User: The target is the AMP-binding enzyme C-terminal domain-containing protein from Acidimicrobiales.

Target sequence: MVDRAKDLIIVSGFNVFPAEVERVLNAHPGVVESGVVGVPHPHTGESVKAFVVAEPGRVLEEDDLIEWCATELARYKCPTKIDLVDEIPRGLGGKIIRRELGA

Starting nanobody: EVQLQESGGGLVQAGGSLRLSCAASGSIAGMYRIGWYRQAPGKQREVVAVIMQDGTTNYVDSVKGRFTISRDNAKNTVYLQMNSLKPEDTAVYYCNVRPTPSAGSREWGKGTLVTVSS

Co-folded model of the target and the binder:
Amino acid sequence: MVDRAKDLIIVSGFNVFPAEVERVLNAHPGVVESGVVGVPHPHTGESVKAFVVAEPGRVLEEDDLIEWCATELARYKCPTKIDLVDEIPRGLGGKIIRRELGA
Amino acid sequence: EVQLQESGGGLVQAGGSLRLSCAASGSIAGMYRIGWYRQAPGKQREVVAVIMQDGTTNYVDSVKGRFTISRDNAKNTVYLQMNSLKPEDTAVYYCNVRPTPSAGSREWGKGTLVTVSS
């Protein structure tokens, strides 16, 4: 099975690296960890989607996290969709298994 | 396994300052994420401030500009400097660490009580 863990998302021809977006999300005080992938988009080719694990007891809003990213990243790098999840799938070396995000 | 002990709490008037310490039994230099948390009576424990392995710090809005998280890796100690304290800051304060992104929270300590009087 082809691993969709490519370290590159192309949004309207511009490169977006999942790790850069993850680092910004992970710095949010309410975010424990995150995983980022590209998803198909009819106008931009791909868009950025994030999966976020929240701190226990913390309620995170999608729009607040997107605004958080916009303070550090150019707009095209920011997620257009964020899902809250219980865990981020990782292999033995701690590497995110991106094809399993959202599964 | 690293053990953490909080100290520095006490009773302070509104507008005052306190510095909390979190002494670790071992190295904190490689920790993915270190945080200060607080639990007010009848409320869930909430994150207050975090410091990431690369030194990046971030705060919840209610304390931004008033609190500063820092660490001294040589002393294996994490600090929370709390200025311009408000009665709403009254809580038991805890520190905790995540050695890796997927690690669960460590066992919580007893914490240190901060009481801010008006």
């Amino acid at each position: 099975m082809v691993d969709r863990a490519k370290d590159l998302i192309i949004v309207s021809g511009f490169n977006v690296f999942p790790a850069e977006v993850e680092r910004v999300l992970n710095a949010h005080p309410g975010v424990v960890e995150s995983g980022v992938v590209g998803v198909p988009h009819p106008h931009t080719g791909e868009s950025v989607k994030a999966f976020v694990v929240a701190e226990p007891g913390r309620v995170l809003e999608e729009d607040d996290l997107i605004e958080w990213c916009a303070t550090e990243l150019a707009r095209y790098k920011c997620p257009t969709k964020i899902d809250l999840v219980d865990e981020i799938p990782r292999g033995l070396g701690g590497k995110i298994i991106r094809r399993e995000l959202g599964a | 396994e690293v053990q953490l002990q909080e100290s520095g709490g006490g009773l302070v008037q509104a507008g005052g300052s306190l510095r909390l310490s979190c002494a670790a039994s071992g190295s904190i230099a490689g920790m993915y994420r270190i945080g200060w948390y607080r639990q007010a009576p009848g409320k869930q424990r909430e994150v207050v401030a975090v410091i990431m392995q690369d030194g990046t710090t971030n705060y919840v809005d209610s304390v931004k500009g008033r609190f500063t998280i820092s660490r001294d890796n040589a002393k294996n100690t994490v600090y929370l400097q709390m200025n311009s304290l408000k009665p709403e800051d009254t809580a038991v304060y805890y520190c905790n660490v995540r050695p890796t992104p997927s690690a669960g929270s460590r066992e919580w300590g007893k914490g240190t009580l901060v009481t801010v009087s008006s």

Every structure and binding outcome here is computed, and none is measured.

Numbering sequentially along each chain, should the binder do worse with R to H at position 33, D to G at 54 and Y to F at 59?

Expert: Yes, it is predicted to bind far worse. The binder's R33, in CDR1, hydrogen bonds to the backbone of target N26, P29 and V31 and forms a salt bridge with E55. In CDR2, D54 and Y59 only graze target R23 and P29. The variant cannot be placed reliably. Short, mostly neutral histidine is a plausible cause, but this step does not separate the mutations.

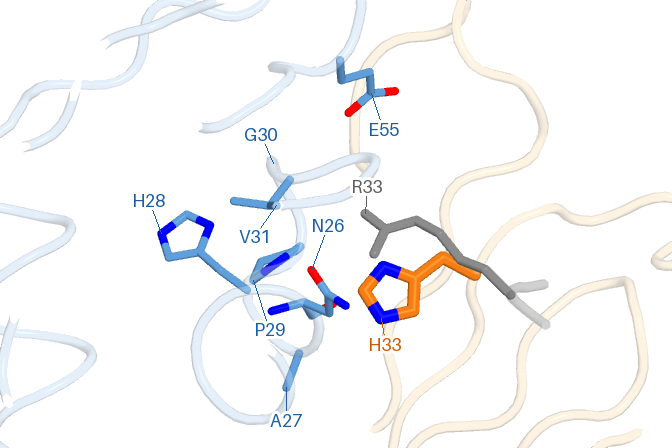
R to H at binder position 33 near target N26, P29, V31 and E55, with the old side chain gray, the new one orange and target residues blue. The close-ups each come from a single predicted structure, whose polar contacts are dashed; some don't hold up in repeat predictions, and the text doesn't count them.

User: Evaluate R to K at position 33 against the baseline.

Expert: It probably underperforms the baseline, which remains the starting design. Its placement on the target is uncertain. Lysine keeps the charge, but in this setting its single amino group may not replace arginine's broad reach across the target backbone and E55.

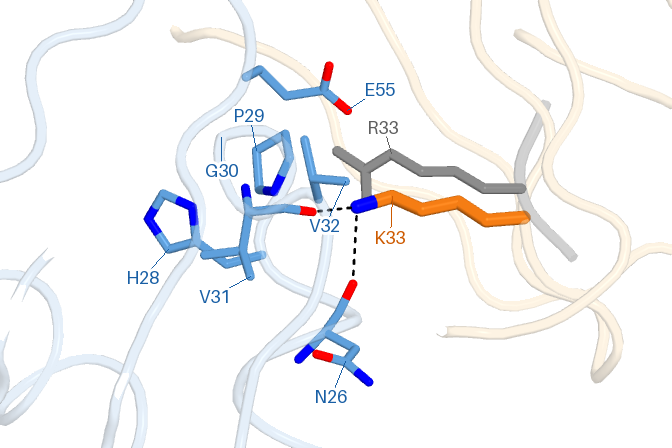
R to K at binder position 33, near target N26, P29, V31 and E55.

User: In what direction, if any, would S to T at position 102 move binding?

Expert: Downward, by prediction. The binder's S102, in CDR3, only brushes target E33 and R90, yet with threonine no dependable binding arrangement emerges. Such light contacts do not explain the loss.

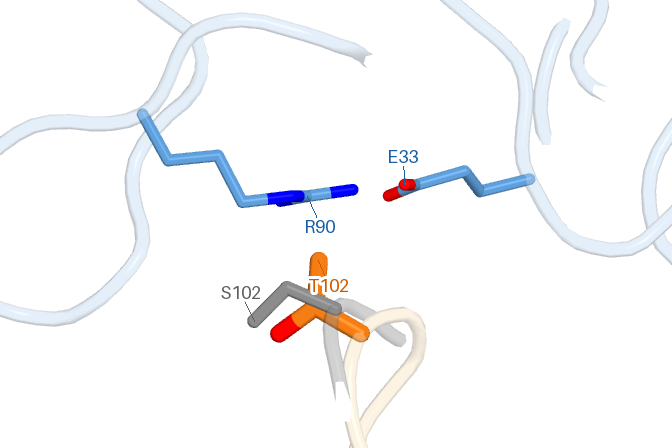
S to T at binder position 102, near target E33 and R90.

User: Assume D to E at position 54. Is binding predicted to drop?

Expert: No, it is predicted to stay about level, so the baseline keeps D54. Both acids make only glancing contact with R23 on a target helix, and glutamate's extra length brings no salt bridge.

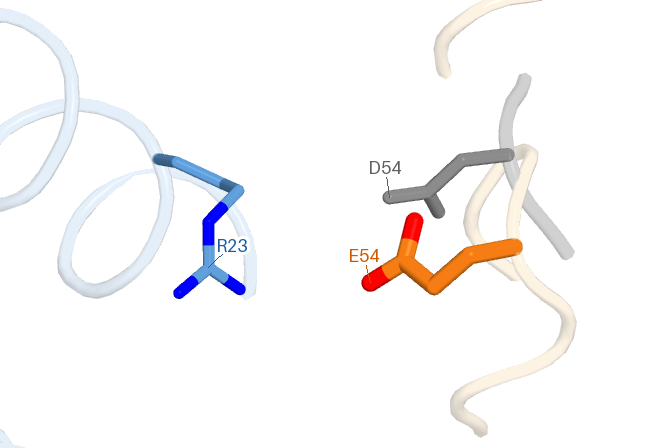
D to E at binder position 54, near target R23.

User: Before I order V to Y at position 50, does it hurt binding?

Expert: Yes, predicted binding suffers badly. The binder's V50, in CDR2, rests against P29 in a target loop, a snug nonpolar pairing. The tyrosine variant has no trustworthy fit, perhaps because its ring is too large for that space.

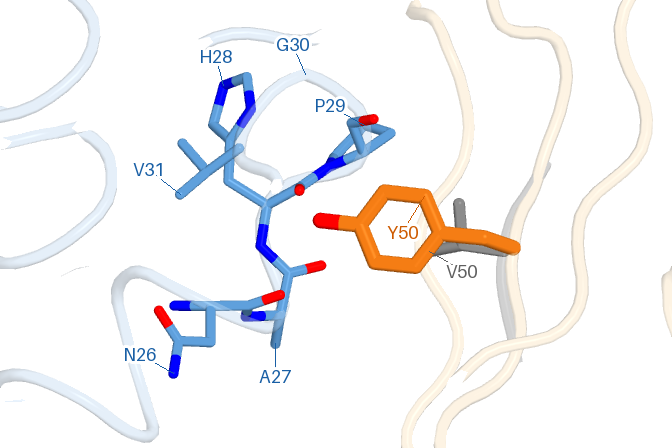
V to Y at binder position 50, laid onto the earlier pose near target P29.

User: Predict how R to W at position 33 shifts affinity.

Expert: Downward; affinity likely drops sharply. The model cannot settle on a complex. Tryptophan is bulky and uncharged, so it seems poorly suited to the target backbone and E55 that arginine engages.

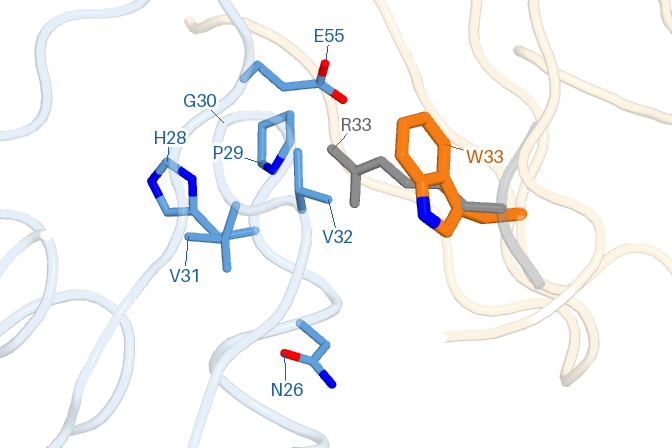
R to W at binder position 33, laid onto the earlier pose near target N26, P29, V31 and E55.

User: Should T to L at position 56 bind worse than the baseline?

Expert: Yes, it is expected to bind far worse. The binder's T56, in CDR2, only skims target A27, and the leucine variant's position is unresolved. That faint contact does not account for so large a drop.

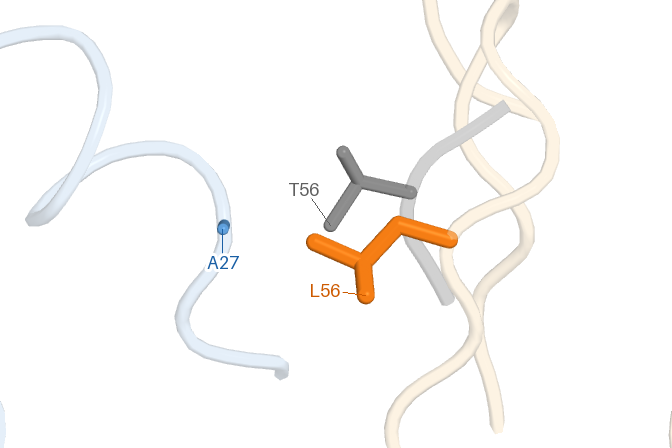
T to L at binder position 56, near target A27.

User: How does R to L at position 33 compare?

Expert: It probably underperforms the baseline by a wide margin, and no reliable complex is predicted. Leucine's side chain can neither donate hydrogen bonds to the target backbone nor pair with E55, which likely leaves those polar groups without a partner.

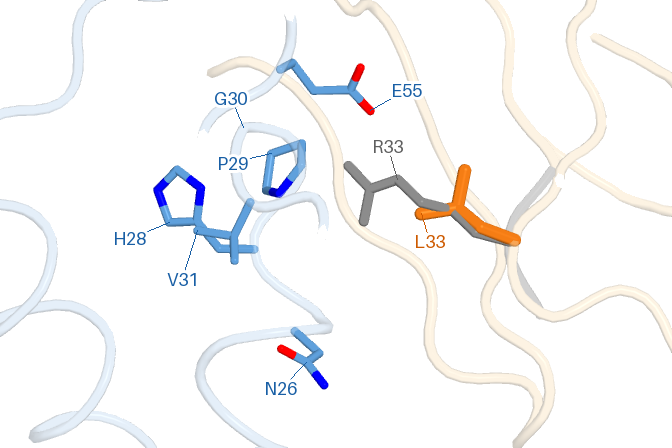
R to L at binder position 33, laid onto the earlier pose near target N26, P29, V31 and E55.

User: Which way, if any, would N to L at position 58 move binding?

Expert: Steeply downward, in the prediction. The binder's N58, in CDR2, hydrogen bonds to the backbone of target A27 and lies against A27 and W68. With leucine the docking becomes uncertain. It is similar in size but lacks the amide, suggesting that the hydrogen bond matters.

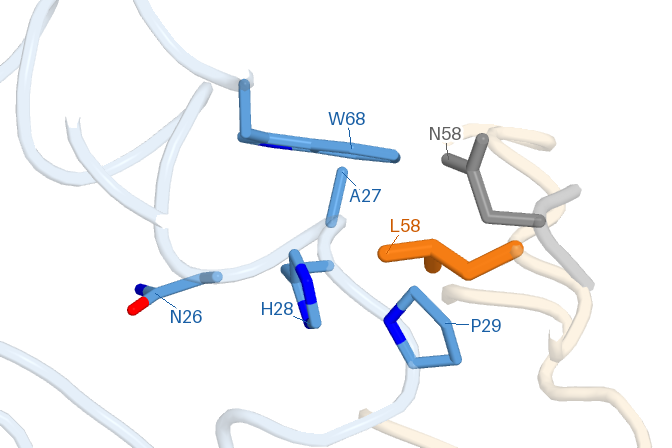
N to L at binder position 58, laid onto the earlier pose near target A27 and W68.

User: Assume R to Q at position 98. Is binding predicted to drop?

Expert: No, it is predicted to rise, and this becomes the baseline. The binder's R98, in CDR3, leans on V32 in a target strand, whereas glutamine hardly reaches it.

Elsewhere, the binder's framework Q44 gains a hydrogen bond to the backbone of target G57, and its M52 meets target A27. Its P101 trades nonpolar contact with target R90 for a hydrogen bond from its own backbone. Binder Y32 and R33 lose their bonds to the backbone of target V32 and N26, respectively. The smaller, neutral side chain may let the interface resettle.

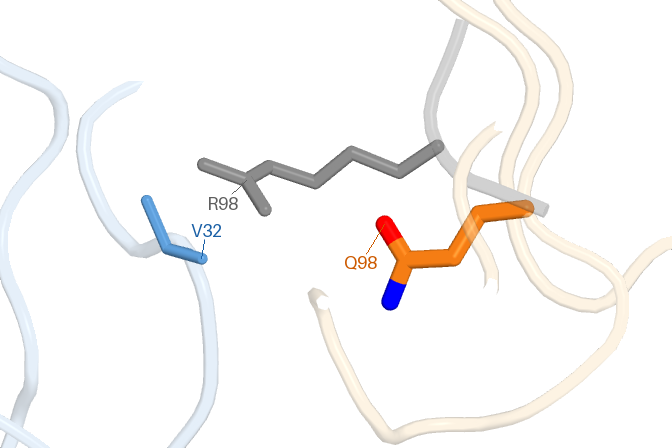
R to Q at binder position 98, near target V32.

User: Would ordering R to Y at position 33, Y to L at 59 and S to M at 102 together hurt binding?

Expert: Yes, predicted binding suffers greatly. In the new baseline, the binder's R33 bonds to the backbone of target H28, P29 and V31 and still pairs with E55. Binder Y59 grazes target P29, while S102 sits against target R90. The variant cannot be positioned with confidence. Losing the flexible, charged donor at 33 could be enough, but no mutation is isolated.

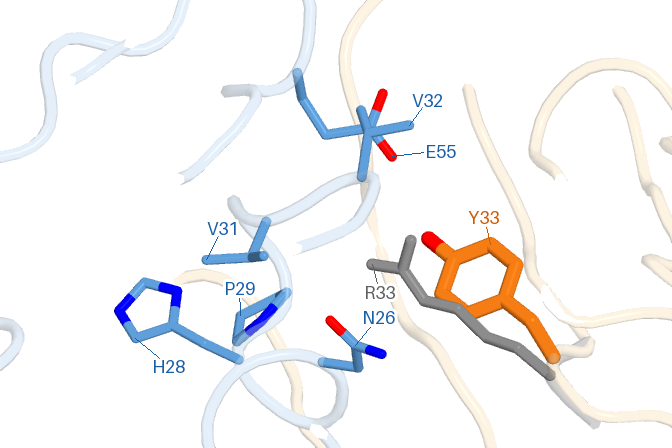
R to Y at binder position 33, laid onto the earlier pose near target H28, P29, V31 and E55.

User: Predict how R to H at position 106 shifts affinity.

Expert: Downward; affinity likely falls a long way. The baseline's R106, in CDR3, forms a salt bridge with target E55. The histidine variant finds no dependable fit, plausibly because it lacks both the reach and a steady positive charge.

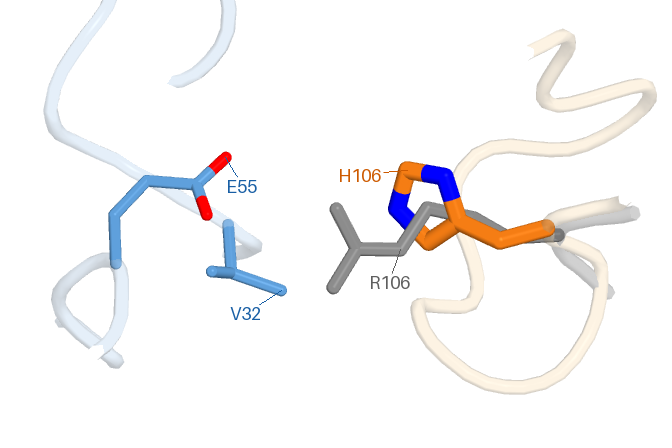
R to H at binder position 106, near target V32 and E55.

User: Should R to Y at position 106 bind worse than the baseline?

Expert: Yes, far worse by prediction, with the complex again uncertain. Tyrosine is longer than histidine but cannot form the salt bridge with target E55, which points to charge as the missing property.

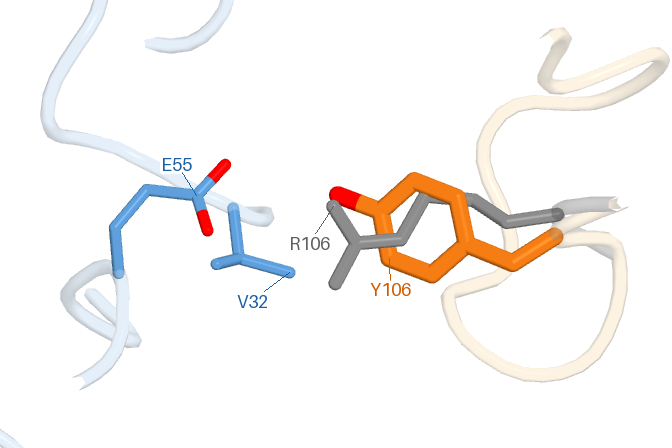
R to Y at binder position 106, laid onto the earlier pose near target V32 and E55.

User: Evaluate R to I at position 33, Y to K at 59 and R to G at 106.

Expert: The combination probably falls far below the baseline. It removes both arginines that pair with target E55, along with the bonds from binder R33 to the target backbone, and changes a residue that just brushes target P29. No credible arrangement remains. The lost arginines are likely causes, though their shares are unknown.

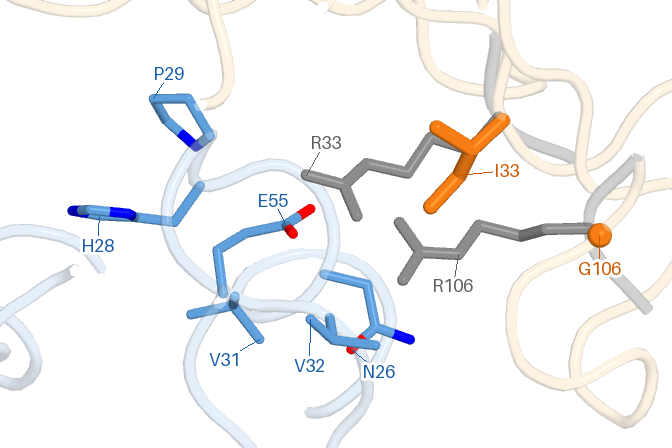
R to I at binder position 33 and R to G at 106, laid onto the earlier pose near target H28, P29, V31 and E55.

User: In what direction would R to K at position 33 move binding on the current baseline?

Expert: Upward, according to the prediction, and it is carried forward. Arginine's bonds to the backbone of target H28, P29 and V31 give way to lysine's bonds to the backbone of N26, V31 and V32, and this position loses its salt bridge with E55. The binder's Q98 now hydrogen bonds to the backbone of target V32, and the backbone of its A103 to target E33.

The same mutation is unfavorable in the starting design, which differs only at position 98. Glutamine there may give lysine room, or spare it a nearby positive charge.

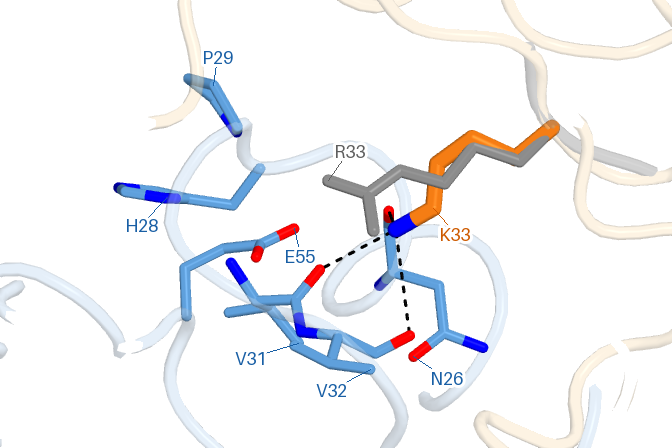
R to K at binder position 33, near target N26, H28, P29, V31, V32 and E55.

User: Assume I to L at position 34, P to K at 99 and G to S at 104. Is binding predicted to drop?

Expert: No, it is predicted to rise, and all three join the baseline. Position 34 in CDR1 and positions 99 and 104 in CDR3 have no lasting contact with the target before or after. The only gain is binder Q44 settling against target P56. Replacing proline and glycine could reshape CDR3, but the contacts leave the improvement largely unexplained, and no single mutation can be credited.

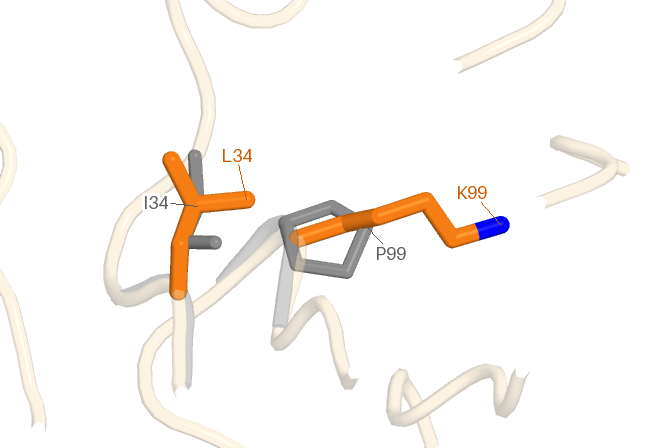
I to L at binder position 34 and P to K at 99, with no target residue close enough to be drawn.

User: Before I order Y to D at position 32, N to G at 58 and R to L at 106, do they hurt binding?

Expert: Yes, computed binding suffers heavily. The binder's Y32, in CDR1, lies against target N26 and hydrogen bonds to it, while aspartate scarcely reaches it. Glycine at 58 gives up the bond to the backbone of target A27 and most contact with P29 and W68. Leucine at 106 loses target V32 and the E55 salt bridge.

Binder V50 shifts from target P29 to A27, which T56 also meets, and binder A103 no longer rests on target E33. With polar anchors lost at every mutated site, the blame cannot be divided.

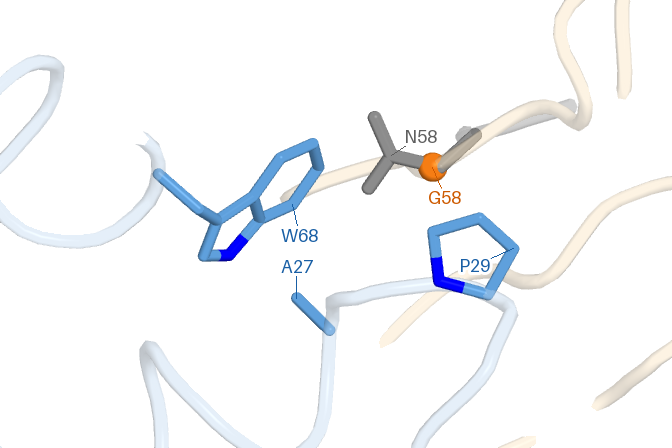
N to G at binder position 58, near target A27, P29 and W68.

User: Predict how Y to W at position 32 shifts affinity.

Expert: Downward; affinity likely drops a great deal. Tryptophan still lies against target N26 but loses tyrosine's hydrogen bond to it, and the backbone of binder P101 loses its bond to target R90. An aromatic ring alone seems insufficient; the missing hydroxyl or the added bulk may be responsible.

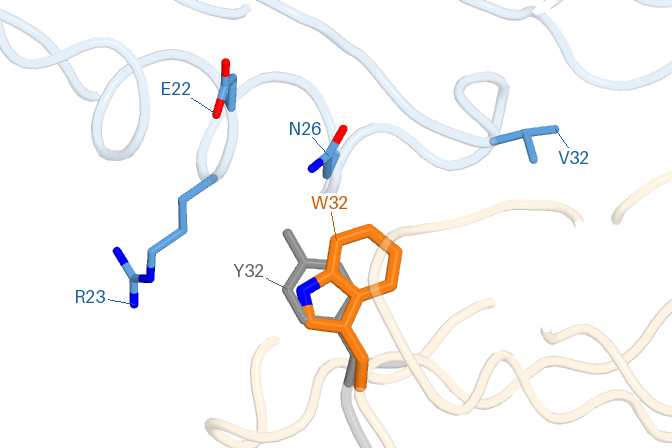
Y to W at binder position 32, near target E22, R23, N26 and V32.

User: Which design is best overall, and what does this target want?

Expert: The best carries R to K at position 33, I to L at 34, R to Q at 98, P to K at 99 and G to S at 104. It is predicted to bind far better than the start, with a confidently modelled interface.

Final sequence: EVQLQESGGGLVQAGGSLRLSCAASGSIAGMYKLGWYRQAPGKQREVVAVIMQDGTTNYVDSVKGRFTISRDNAKNTVYLQMNSLKPEDTAVYYCNVQKTPSASSREWGKGTLVTVSS

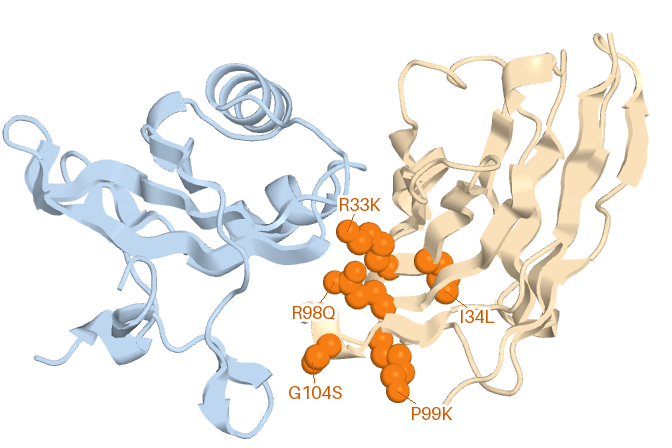
The final complex, with the target pale blue, the binder pale orange and side chains that differ from the start as orange spheres.

The predictions favor hydrogen bond donors aimed at the target's exposed backbone: binder K33 to N26 and V31, Q98 to V32, and N58 to A27. Lysine at 33 is favored only alongside Q98. They also favor tyrosine at 32 for target N26, and arginine at 106 for target E55, which framework Y37 also hydrogen bonds to.

Modest nonpolar side chains complete the fit, with binder V47 and V50 against target P29 and M52 against N26 and A27. Binder residues 101 to 103 meet target R90 and E33, partly through their backbone.

The predictions argue against uncharged replacements at 33 or 106, a large ring at 50, tryptophan at 32 and leucine at 58. Even lightly touching positions call for care, since leucine at 56 and threonine at 102 both lower predicted binding.